Q: What surface of the target does the binder cover?

A: It covers a largely helical face and the neighbouring loops of a DUF968 domain-containing protein from Alphaproteobacteria. The binder is an antibody Fv. All structures and outcomes here are computed predictions, with no assay behind them.

Q: These are the starting sequences.

Target: MRLSFAPRKKNAGRPASKSAPGFLQWLRGRPCILAHTGACEGQMEAMHVDHGGDKGMGTKVSDRFAIPGCSGHHREQHNTGWQTFQKKYKFDALWAASQYWSKWPGRGAWEARNG

Binder: VH: QVQLQQSDAELVKPGASVKISCKASGYRFAYVEIHWAKQKPEQGLEWIGYIDPYDDDIKYNEKFKGKATLTADKSSSTAYMQLNSLTSEDSAVYFCKRLPEDHWGQGTTLTVSS VL: DIQMTQSPASLSVSVGETVTITCRASENILKVLAWYQQKQGKSPQLLVYAASNLADGVPSRFSGSGSGTQYSLKINSLQSEDFGSYYCQHDYLGTSTFGGGTRLEIK

Modelled complex:
């Protein structure tokens, strides 16, 4: 197995593969990345990781670079930024995003459509 | 004060099985993967696999399929690794660690002697 | 499988020297890479995460860098307590790979 947020694949006129709404919905069904702390509040959301490395033109981050977070922790992440948030909670958000992507049951079907 | 406390060293005969435990404290065990690694004397670290106690998702390094069996007991906050059909090649220190935050158990030394 | 090639395998250096350890991945790993220090008889301790972020409590003489397939750990002004083994690690798609390790001995 290799690290692949699969290289951007440009063929046959297909759009850049930045959208994965099924993944984001699946993330909302997972516990917050910080659920082990016991300090979660609010609903589960998908938190996009800004430094995912799959940025094209424009500033939008690929849906593949996302992790689950409760509303409380998502708000904290926005208020502090990723560097501060990761330091406080001692985790690697990019690594975490890759792990969630790898576990998503819909990944195979998504790759068949977008690969 | 996250802590992973592993079971004591084991001395066993070839062909036996052993079950190494990793008891977690200081966090909600059910929400964090436990990974296992092997380290033979004066050698590097080798990843064995993980278990996610939340949904019992398990993955093994191909080299350890059939050798290692990972389980978790949420009620005791303890992860287990069973090693089967032991040989001298299984003599090593075995570590558990949790992710995403980096914490390691103290290691469990396994000696398989004929 | 992603292969991690770490070099050098061993190094004998004096206190005060600067040391660089490298780790090469068989594919782009997008900075999803950690560095660990392991002293004899102890569990590994995290030094660097996400290729370049220093873990809490780690002295500033340690630094990580790199992108794509090539990553480095640098130790400036080596201290006697820095001897031991160093490992890079990459995790992706539910699997983990360690580099082969670097044994750092103080001359």
């Amino acid at each position: 197995m290799r690290l692949s947020f699969a290289p951007r694949k440009k063929n046959a006129g297909r759009p850049a593969s930045k959208s994965a709404p099924g993944f984001l919905q699946w993330l909302r069904g997972r516990p917050c990345i910080l659920a082990h702390t016991g300090a979660c509040e609010g609903q589960m959301e998908a938190m996009h990781v800004d430094h995912g490395g799959d940025k094209g033109m424009g500033t939008k981050v690929s849906d593949r670079f996302a992790i689950p977070g409760c509303s409380g922790h998502h708000r904290e992440q926005h208020n502090t930024g990723w560097q501060t948030f990761q330091k406080k909670y001692k985790f690697d958000a990019l690594w975490a995003a890759s792990q969630y992507w790898s576990k998503w049951p819909g990944r195979g079907a998504w790759e068949a459509r977008n690969g | 004060q996250v802590q992973l406390q592993q079971s004591d060293a084991e001395l066993v005969k070839p062909g036996a099985s052993v079950k190494i435990s990793c008891k977690a404290s200081g966090y909600r065990f059910a929400y964090v993967e436990i990974h296992w690694a092997k380290q033979k004397p004066e050698q590097g670290l080798e990843w064995i696999g993980y278990i996610d106690p939340y949904d019992d998702d398990i993955k093994y390094n191909e080299k350890f399929k059939g050798k290692a069996t990972l389980t978790a007991d949420k009620s005791s906050s303890t992860a287990y690794m069973q090693l089967n059909s032991l040989t001298s090649e299984d003599s090593a220190v075995y570590f558990c660690k949790r992710l995403p935050e980096d914490h390691w158990g103290q290691g469990t030394t396994l000696t398989v002697s004929s | 499988d992603i292969q991690m090639t770490q070099s050098p395998a061993s190094l004998s250096v004096s206190v005060g020297e600067t040391v660089t350890i490298t780790c090469r991945a068989s594919e782009n790993i997008l900075k999803v890479l950690a560095w660990y220090q392991q002293k004899q008889g102890k569990s590994p301790q995290l030094l660097v995460y996400a290729a370049s972020n220093l873990a809490d409590g780690v002295p500033s003489r340690f630094s990580g860098s790199g992108s794509g397939t090539q990553y480095s750990l640098k130790i400036n002004s080596l201290q006697s307590e820095d001897f031991g083994s160093y490992y890079c690690q990459h995790d992706y798609l539910g699997t983990s790979t360690f580099g082969g390790g670097t044994r750092l001995e103080i001359k």

How are residues named?

A: Numbering runs sequentially along each chain. Binder residues carry VH or VL, and unprefixed residues are the target's. Each step is compared with the working design, the best so far.

Q: After VH Y31→I, how well does the binder bind?

A: Probably far less well. The CDR-H1 tyrosine lies against P31, A35 and H36. The isoleucine variant has no reliable pose, so its contacts are unknown.

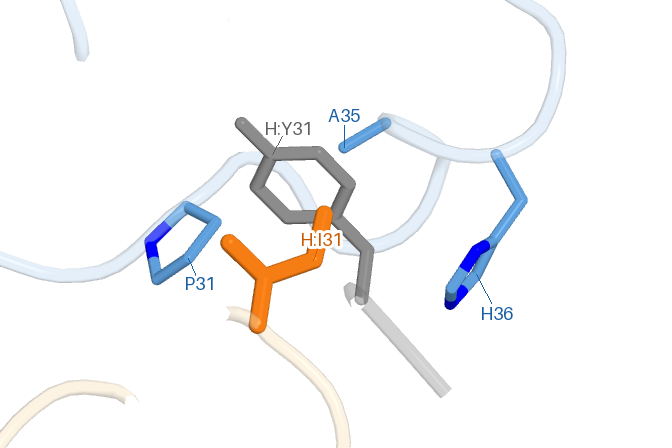
VH Y31→I near P31, A35 and H36, with the old side chain gray, the new one orange and target residues blue. These views use one predicted model apiece and draw its polar contacts as dashes; the text follows the consensus of the predictions, so the two can differ.

Q: Does VH E33→N weaken the hold on the target?

A: No, the predicted hold becomes much firmer, and this is now the working design. The CDR-H1 glutamate forms a salt bridge with K103, whereas asparagine only grazes Q99. The pose shifts: VH D52 and VH D55 leave R30, and the latter pairs with K103. Removing one charge from a crowded acidic patch may allow a better fit.

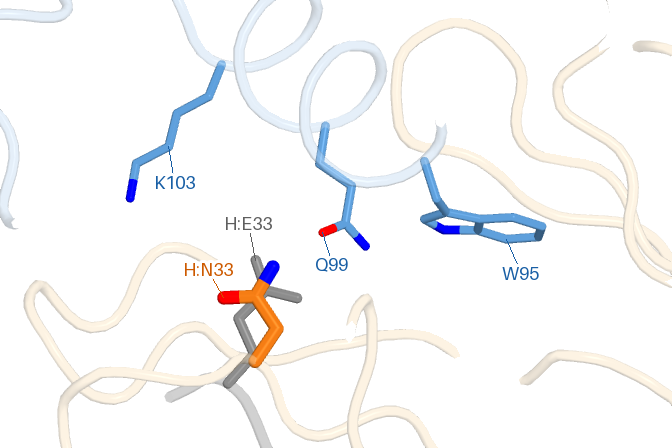
VH E33→N beside W95, Q99 and K103.

Q: Estimate whether VH Y31→I improves, impairs or maintains binding on this background.

A: It likely impairs it severely. The tyrosine still covers P31, A35 and H36, and its replacement again leaves the pose uncertain.

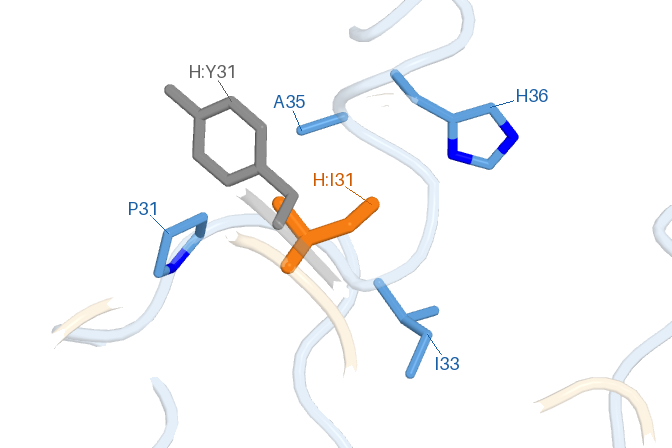
VH Y31→I with P31, I33, A35 and H36.

Q: Would VH R28→S be a setback?

A: Yes, predicted binding worsens. In CDR-H1, serine keeps arginine's backbone hydrogen bond to H36 and adds another, but no longer reaches G38. VL D56 also loses its salt bridge to K90. The extra bond apparently cannot replace a larger side chain's packing.

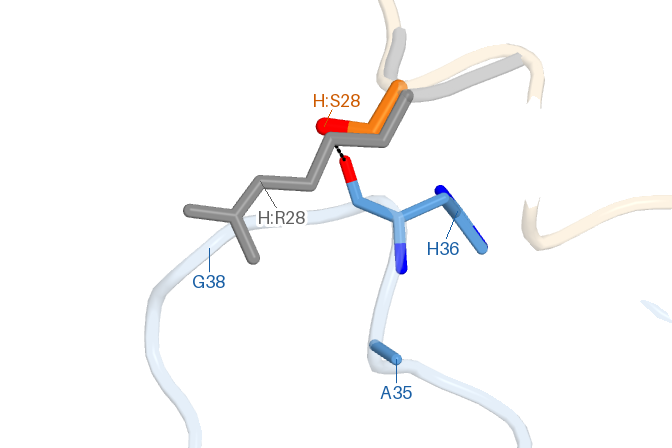
VH R28→S beside A35, H36 and G38.

Q: How does the binder fare after VH P100→D?

A: Predicted binding is far weaker. The CDR-H3 proline nestles against F91, D92 and A96, with a backbone hydrogen bond to D92. Aspartate keeps only F91. It plausibly loosens the loop and puts an acid too near D92.

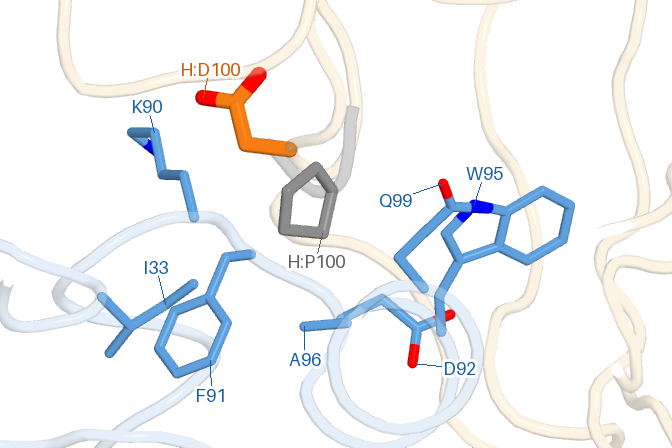
VH P100→D near F91, D92 and A96.

Q: Do VH Y27→K and VL G94→Y together reduce the hold?

A: Yes, sharply, in the prediction. The CDR-H1 lysine loses tyrosine's contact with H36, and the VH R28 backbone bond to H36 goes too. In CDR-L3, the new tyrosine hydrogen-bonds to S102, as glycine does, and adds packing on S102 and K103. Neither mutation can be blamed alone.

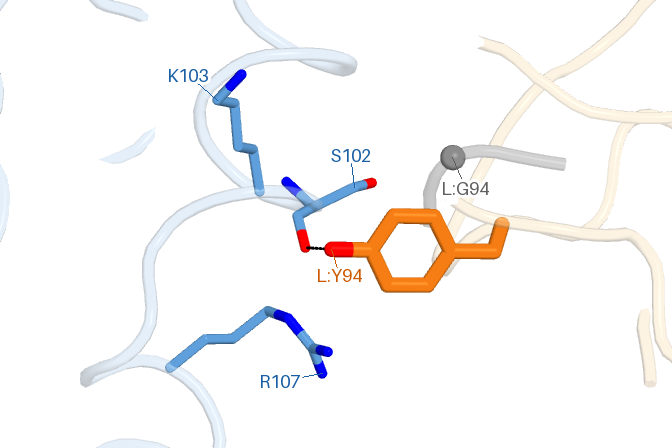
VL G94→Y beside S102, K103 and R107.

Q: Does VH D55→W improve, impair or maintain binding?

A: It likely impairs it. This CDR-H2 position trades a salt bridge with K103 for packing on R30, suggesting that charge is worth more than bulk here.

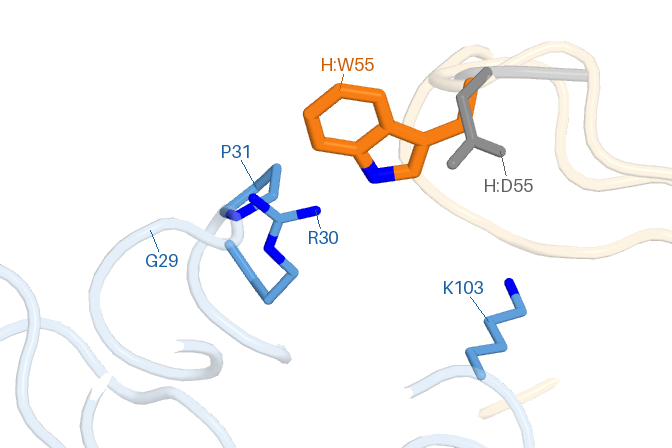
VH D55→W near R30 and K103.

Q: Would VH Y31→I with VH L99→R be a move backward?

A: Yes, binding is expected to worsen. Isoleucine touches A35 and H36 but misses P31. In CDR-H3, arginine keeps leucine's contact with W95 and adds a salt bridge to D92, while VH R28 loses its backbone bond to H36. Earlier steps make the isoleucine the likelier cause.

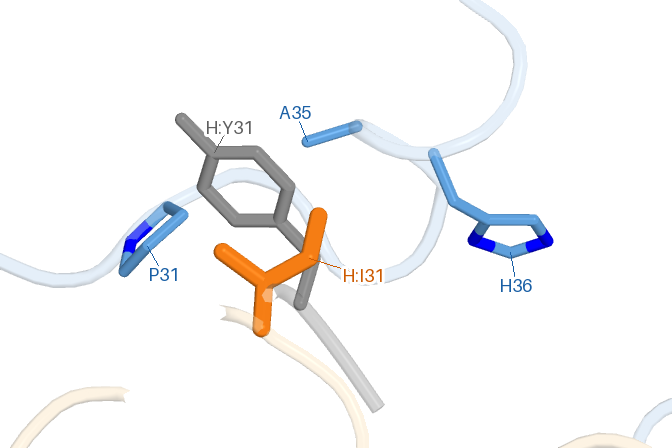
VH Y31→I against P31, A35 and H36.

Q: After VH F29→Y and VH L99→R, how well does it bind?

A: Probably far less well. The arginine again meets W95 and D92. In CDR-H1, phenylalanine has no lasting target contact, while tyrosine reaches H36. However, VH Y31 leaves A35 and H36, and the VH R28 backbone bond breaks, so the loop seems displaced.

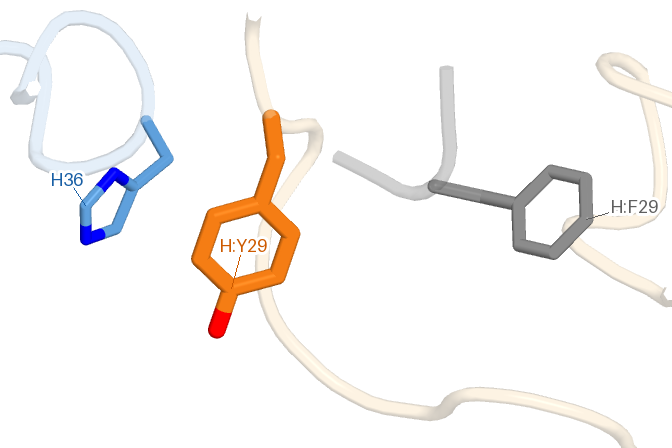
VH F29→Y near H36, with the old binder overlaid on the new pose.

Q: Do VH D52→Q and VL D91→I loosen the hold?

A: Yes, the computed hold is much weaker. In CDR-H2, glutamine merely brushes K103, which aspartate holds by a salt bridge, though VH D57 gains one. In CDR-L3, isoleucine still contacts W95 and bonds to S98 through its backbone. Either lost carboxylate could be responsible.

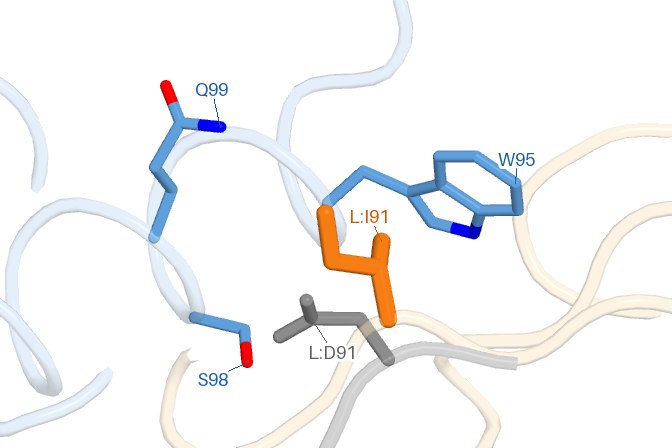
VL D91→I beside W95, S98 and Q99.

Q: Estimate the effect of VH R28→I with VH L99→R.

A: Binding likely improves, and both mutations enter the working design. Isoleucine gives up G38 but keeps the packing and backbone bond with H36. The new arginine rests on W95, as leucine does, without bridging to D92. VH Y50 gains a hydrogen bond to Q99, VH D57 a salt bridge to K103, and VH P100 a contact with W95. Some VL contacts with W95 and S98 go. The credit belongs to the pair.

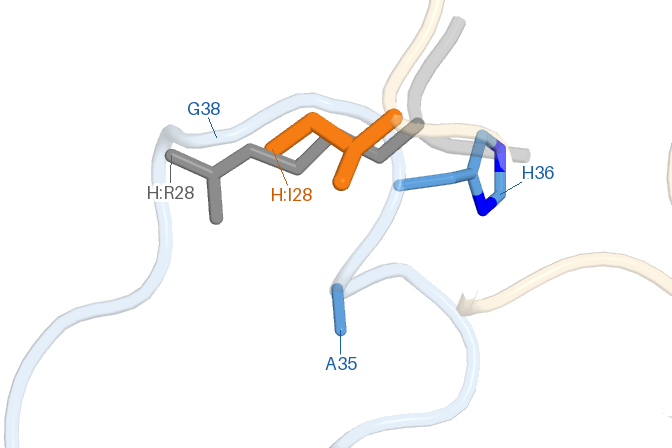
VH R28→I beside A35, H36 and G38.

Q: Would VH F29→Y alone set the binder back?

A: Yes, predicted binding falls steeply. Tyrosine again gains H36, but VH I28 loses its grip on that residue and VH Y31 leaves P31. A single added hydroxyl seems enough to unseat CDR-H1.

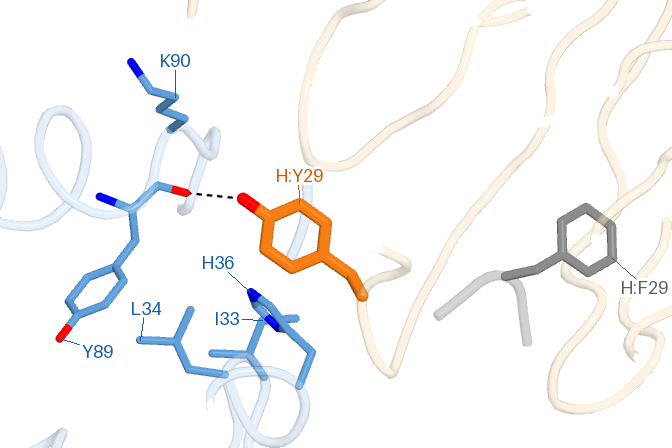
VH F29→Y near L34 and H36, with the old binder overlaid on the new pose.

Q: How well does this working design bind after VH Y31→I?

A: Probably far less well. Isoleucine retains A35 and H36 but loses P31, and backbone bonds to K90 and D92 disappear elsewhere. An aromatic ring stacks well on proline, which may explain the preference for tyrosine.

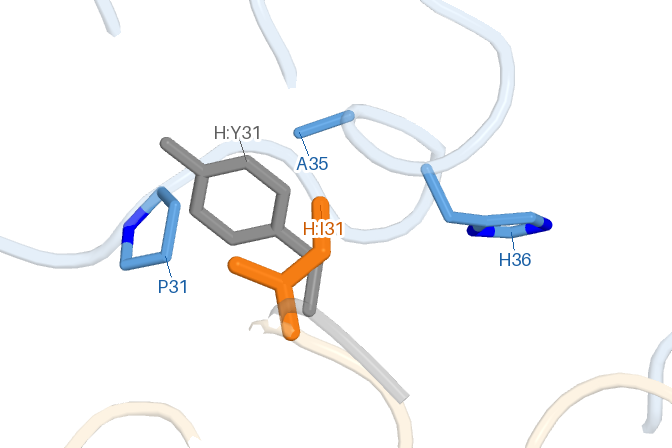
VH Y31→I alongside P31, A35 and H36.

Q: Does VH V32→Y reduce the hold?

A: Yes, the modelled hold drops greatly. The CDR-H1 valine sits against H36, which tyrosine hardly reaches. The VH I28 backbone bond to H36 and the VH Y31 contact with P31 also vanish, suggesting that the ring is too bulky.

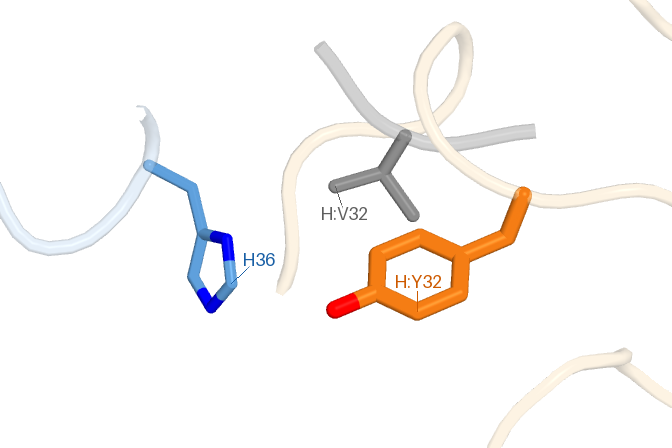
VH V32→Y next to H36.

Q: Do VH Y31→K and VH Y54→D improve, impair or maintain binding?

A: They likely impair it severely. Both tyrosines lean on P31. Lysine keeps only H36, and the CDR-H2 aspartate makes no stable contact. Charged groups appear to suit this nonpolar spot poorly, though their effects are not separated.

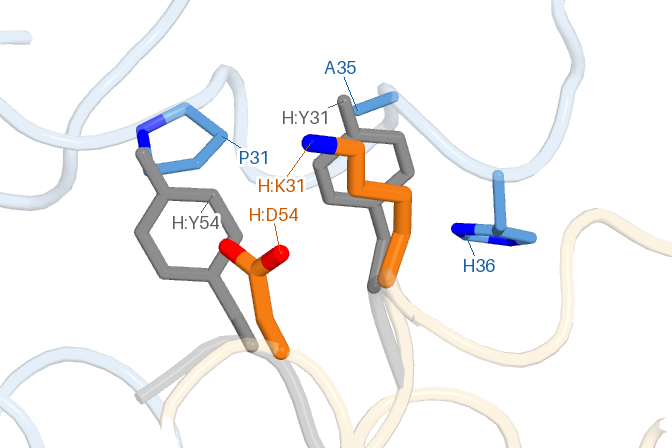
VH Y31→K and VH Y54→D around P31, A35 and H36.

Q: Would VL L30→D be a move backward?

A: No, the prediction is more like standing still, so the mutation is not kept. CDR-L1 exchanges packing on F65 for a salt bridge to R64, apparently an even trade.

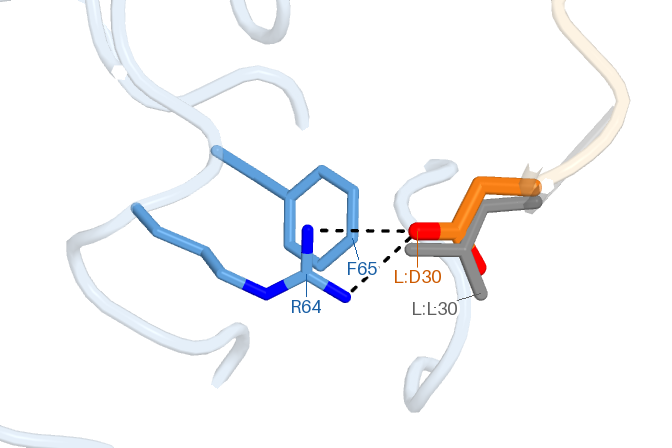
VL L30→D beside R64 and F65.

Q: After VH D56→G, how well does it bind?

A: Probably about as well, and the working design stays. Neither residue at this CDR-H2 position holds a target contact. On the other chain, VL D56 loses its salt bridge to K90 at no evident cost.

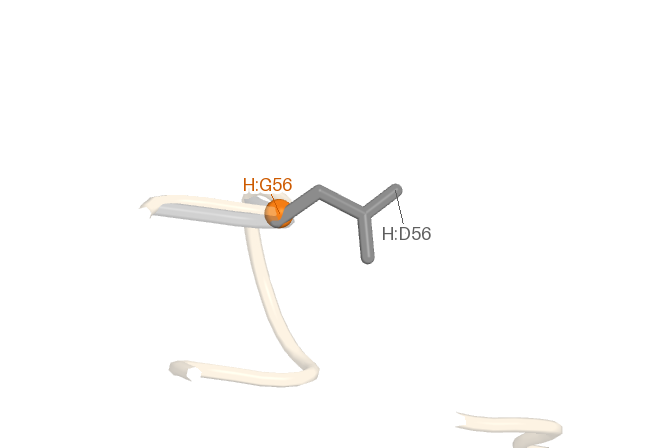
VH D56→G, with no target residue close enough to draw.

Q: Does VH R98→S weaken the hold?

A: No, the predicted hold is about the same, and the arginine stays. Serine drops the CDR-H3 hydrogen bond to H36 and makes no lasting contact. VH Y27 and VH P100 move onto H36, perhaps compensating.

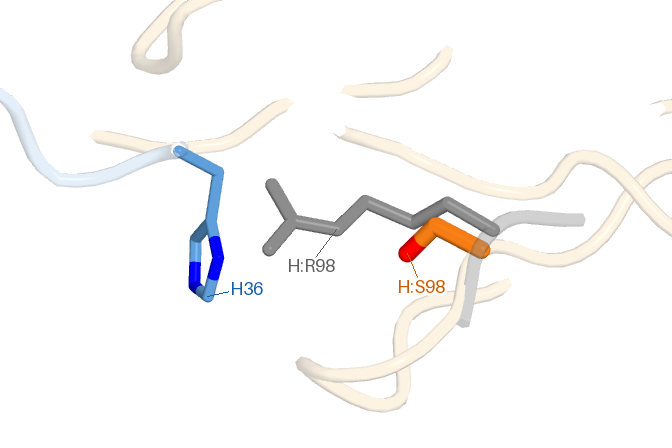
VH R98→S near H36.

Q: Which design is best overall?

A: The one carrying VH E33→N, VH R28→I and VH L99→R. It is predicted to bind far better than the start, with a confidently modelled interface.

Its sequence: VH: QVQLQQSDAELVKPGASVKISCKASGYIFAYVNIHWAKQKPEQGLEWIGYIDPYDDDIKYNEKFKGKATLTADKSSSTAYMQLNSLTSEDSAVYFCKRRPEDHWGQGTTLTVSS VL: DIQMTQSPASLSVSVGETVTITCRASENILKVLAWYQQKQGKSPQLLVYAASNLADGVPSRFSGSGSGTQYSLKINSLQSEDFGSYYCQHDYLGTSTFGGGTRLEIK

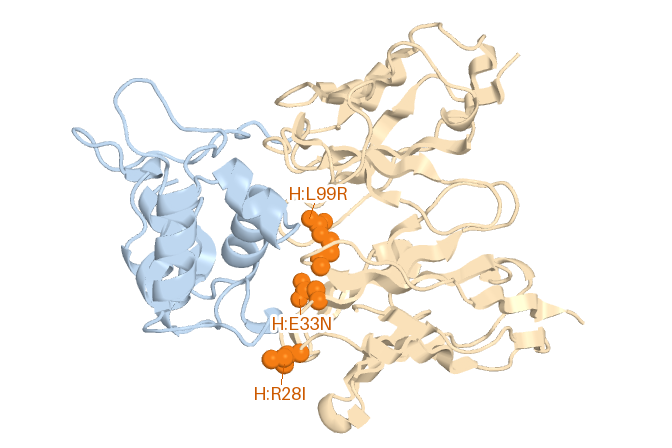
The final complex, with the target pale blue, the binder pale orange and the changed side chains as orange spheres.

Q: What does this target want from a binder?

A: The predictions favor close packing around P31, A35 and H36: tyrosine at VH 31, probably supported by VH Y54, compact VH V32, and a backbone bond to H36 from VH 28. There, isoleucine works when paired with VH R99 on W95. They also favor proline at VH 100 against F91, and the aspartates VH D52, VH D55 and VH D57 around K103, with neutral asparagine at VH 33.

VL 30, VH 56 and VH 98 tolerate the replacements tried. The predictions disfavor tyrosine at VH 29 or VH 32, serine at VH 28, tryptophan at VH 55, aspartate at VH 100, and giving up the ring at VH 31.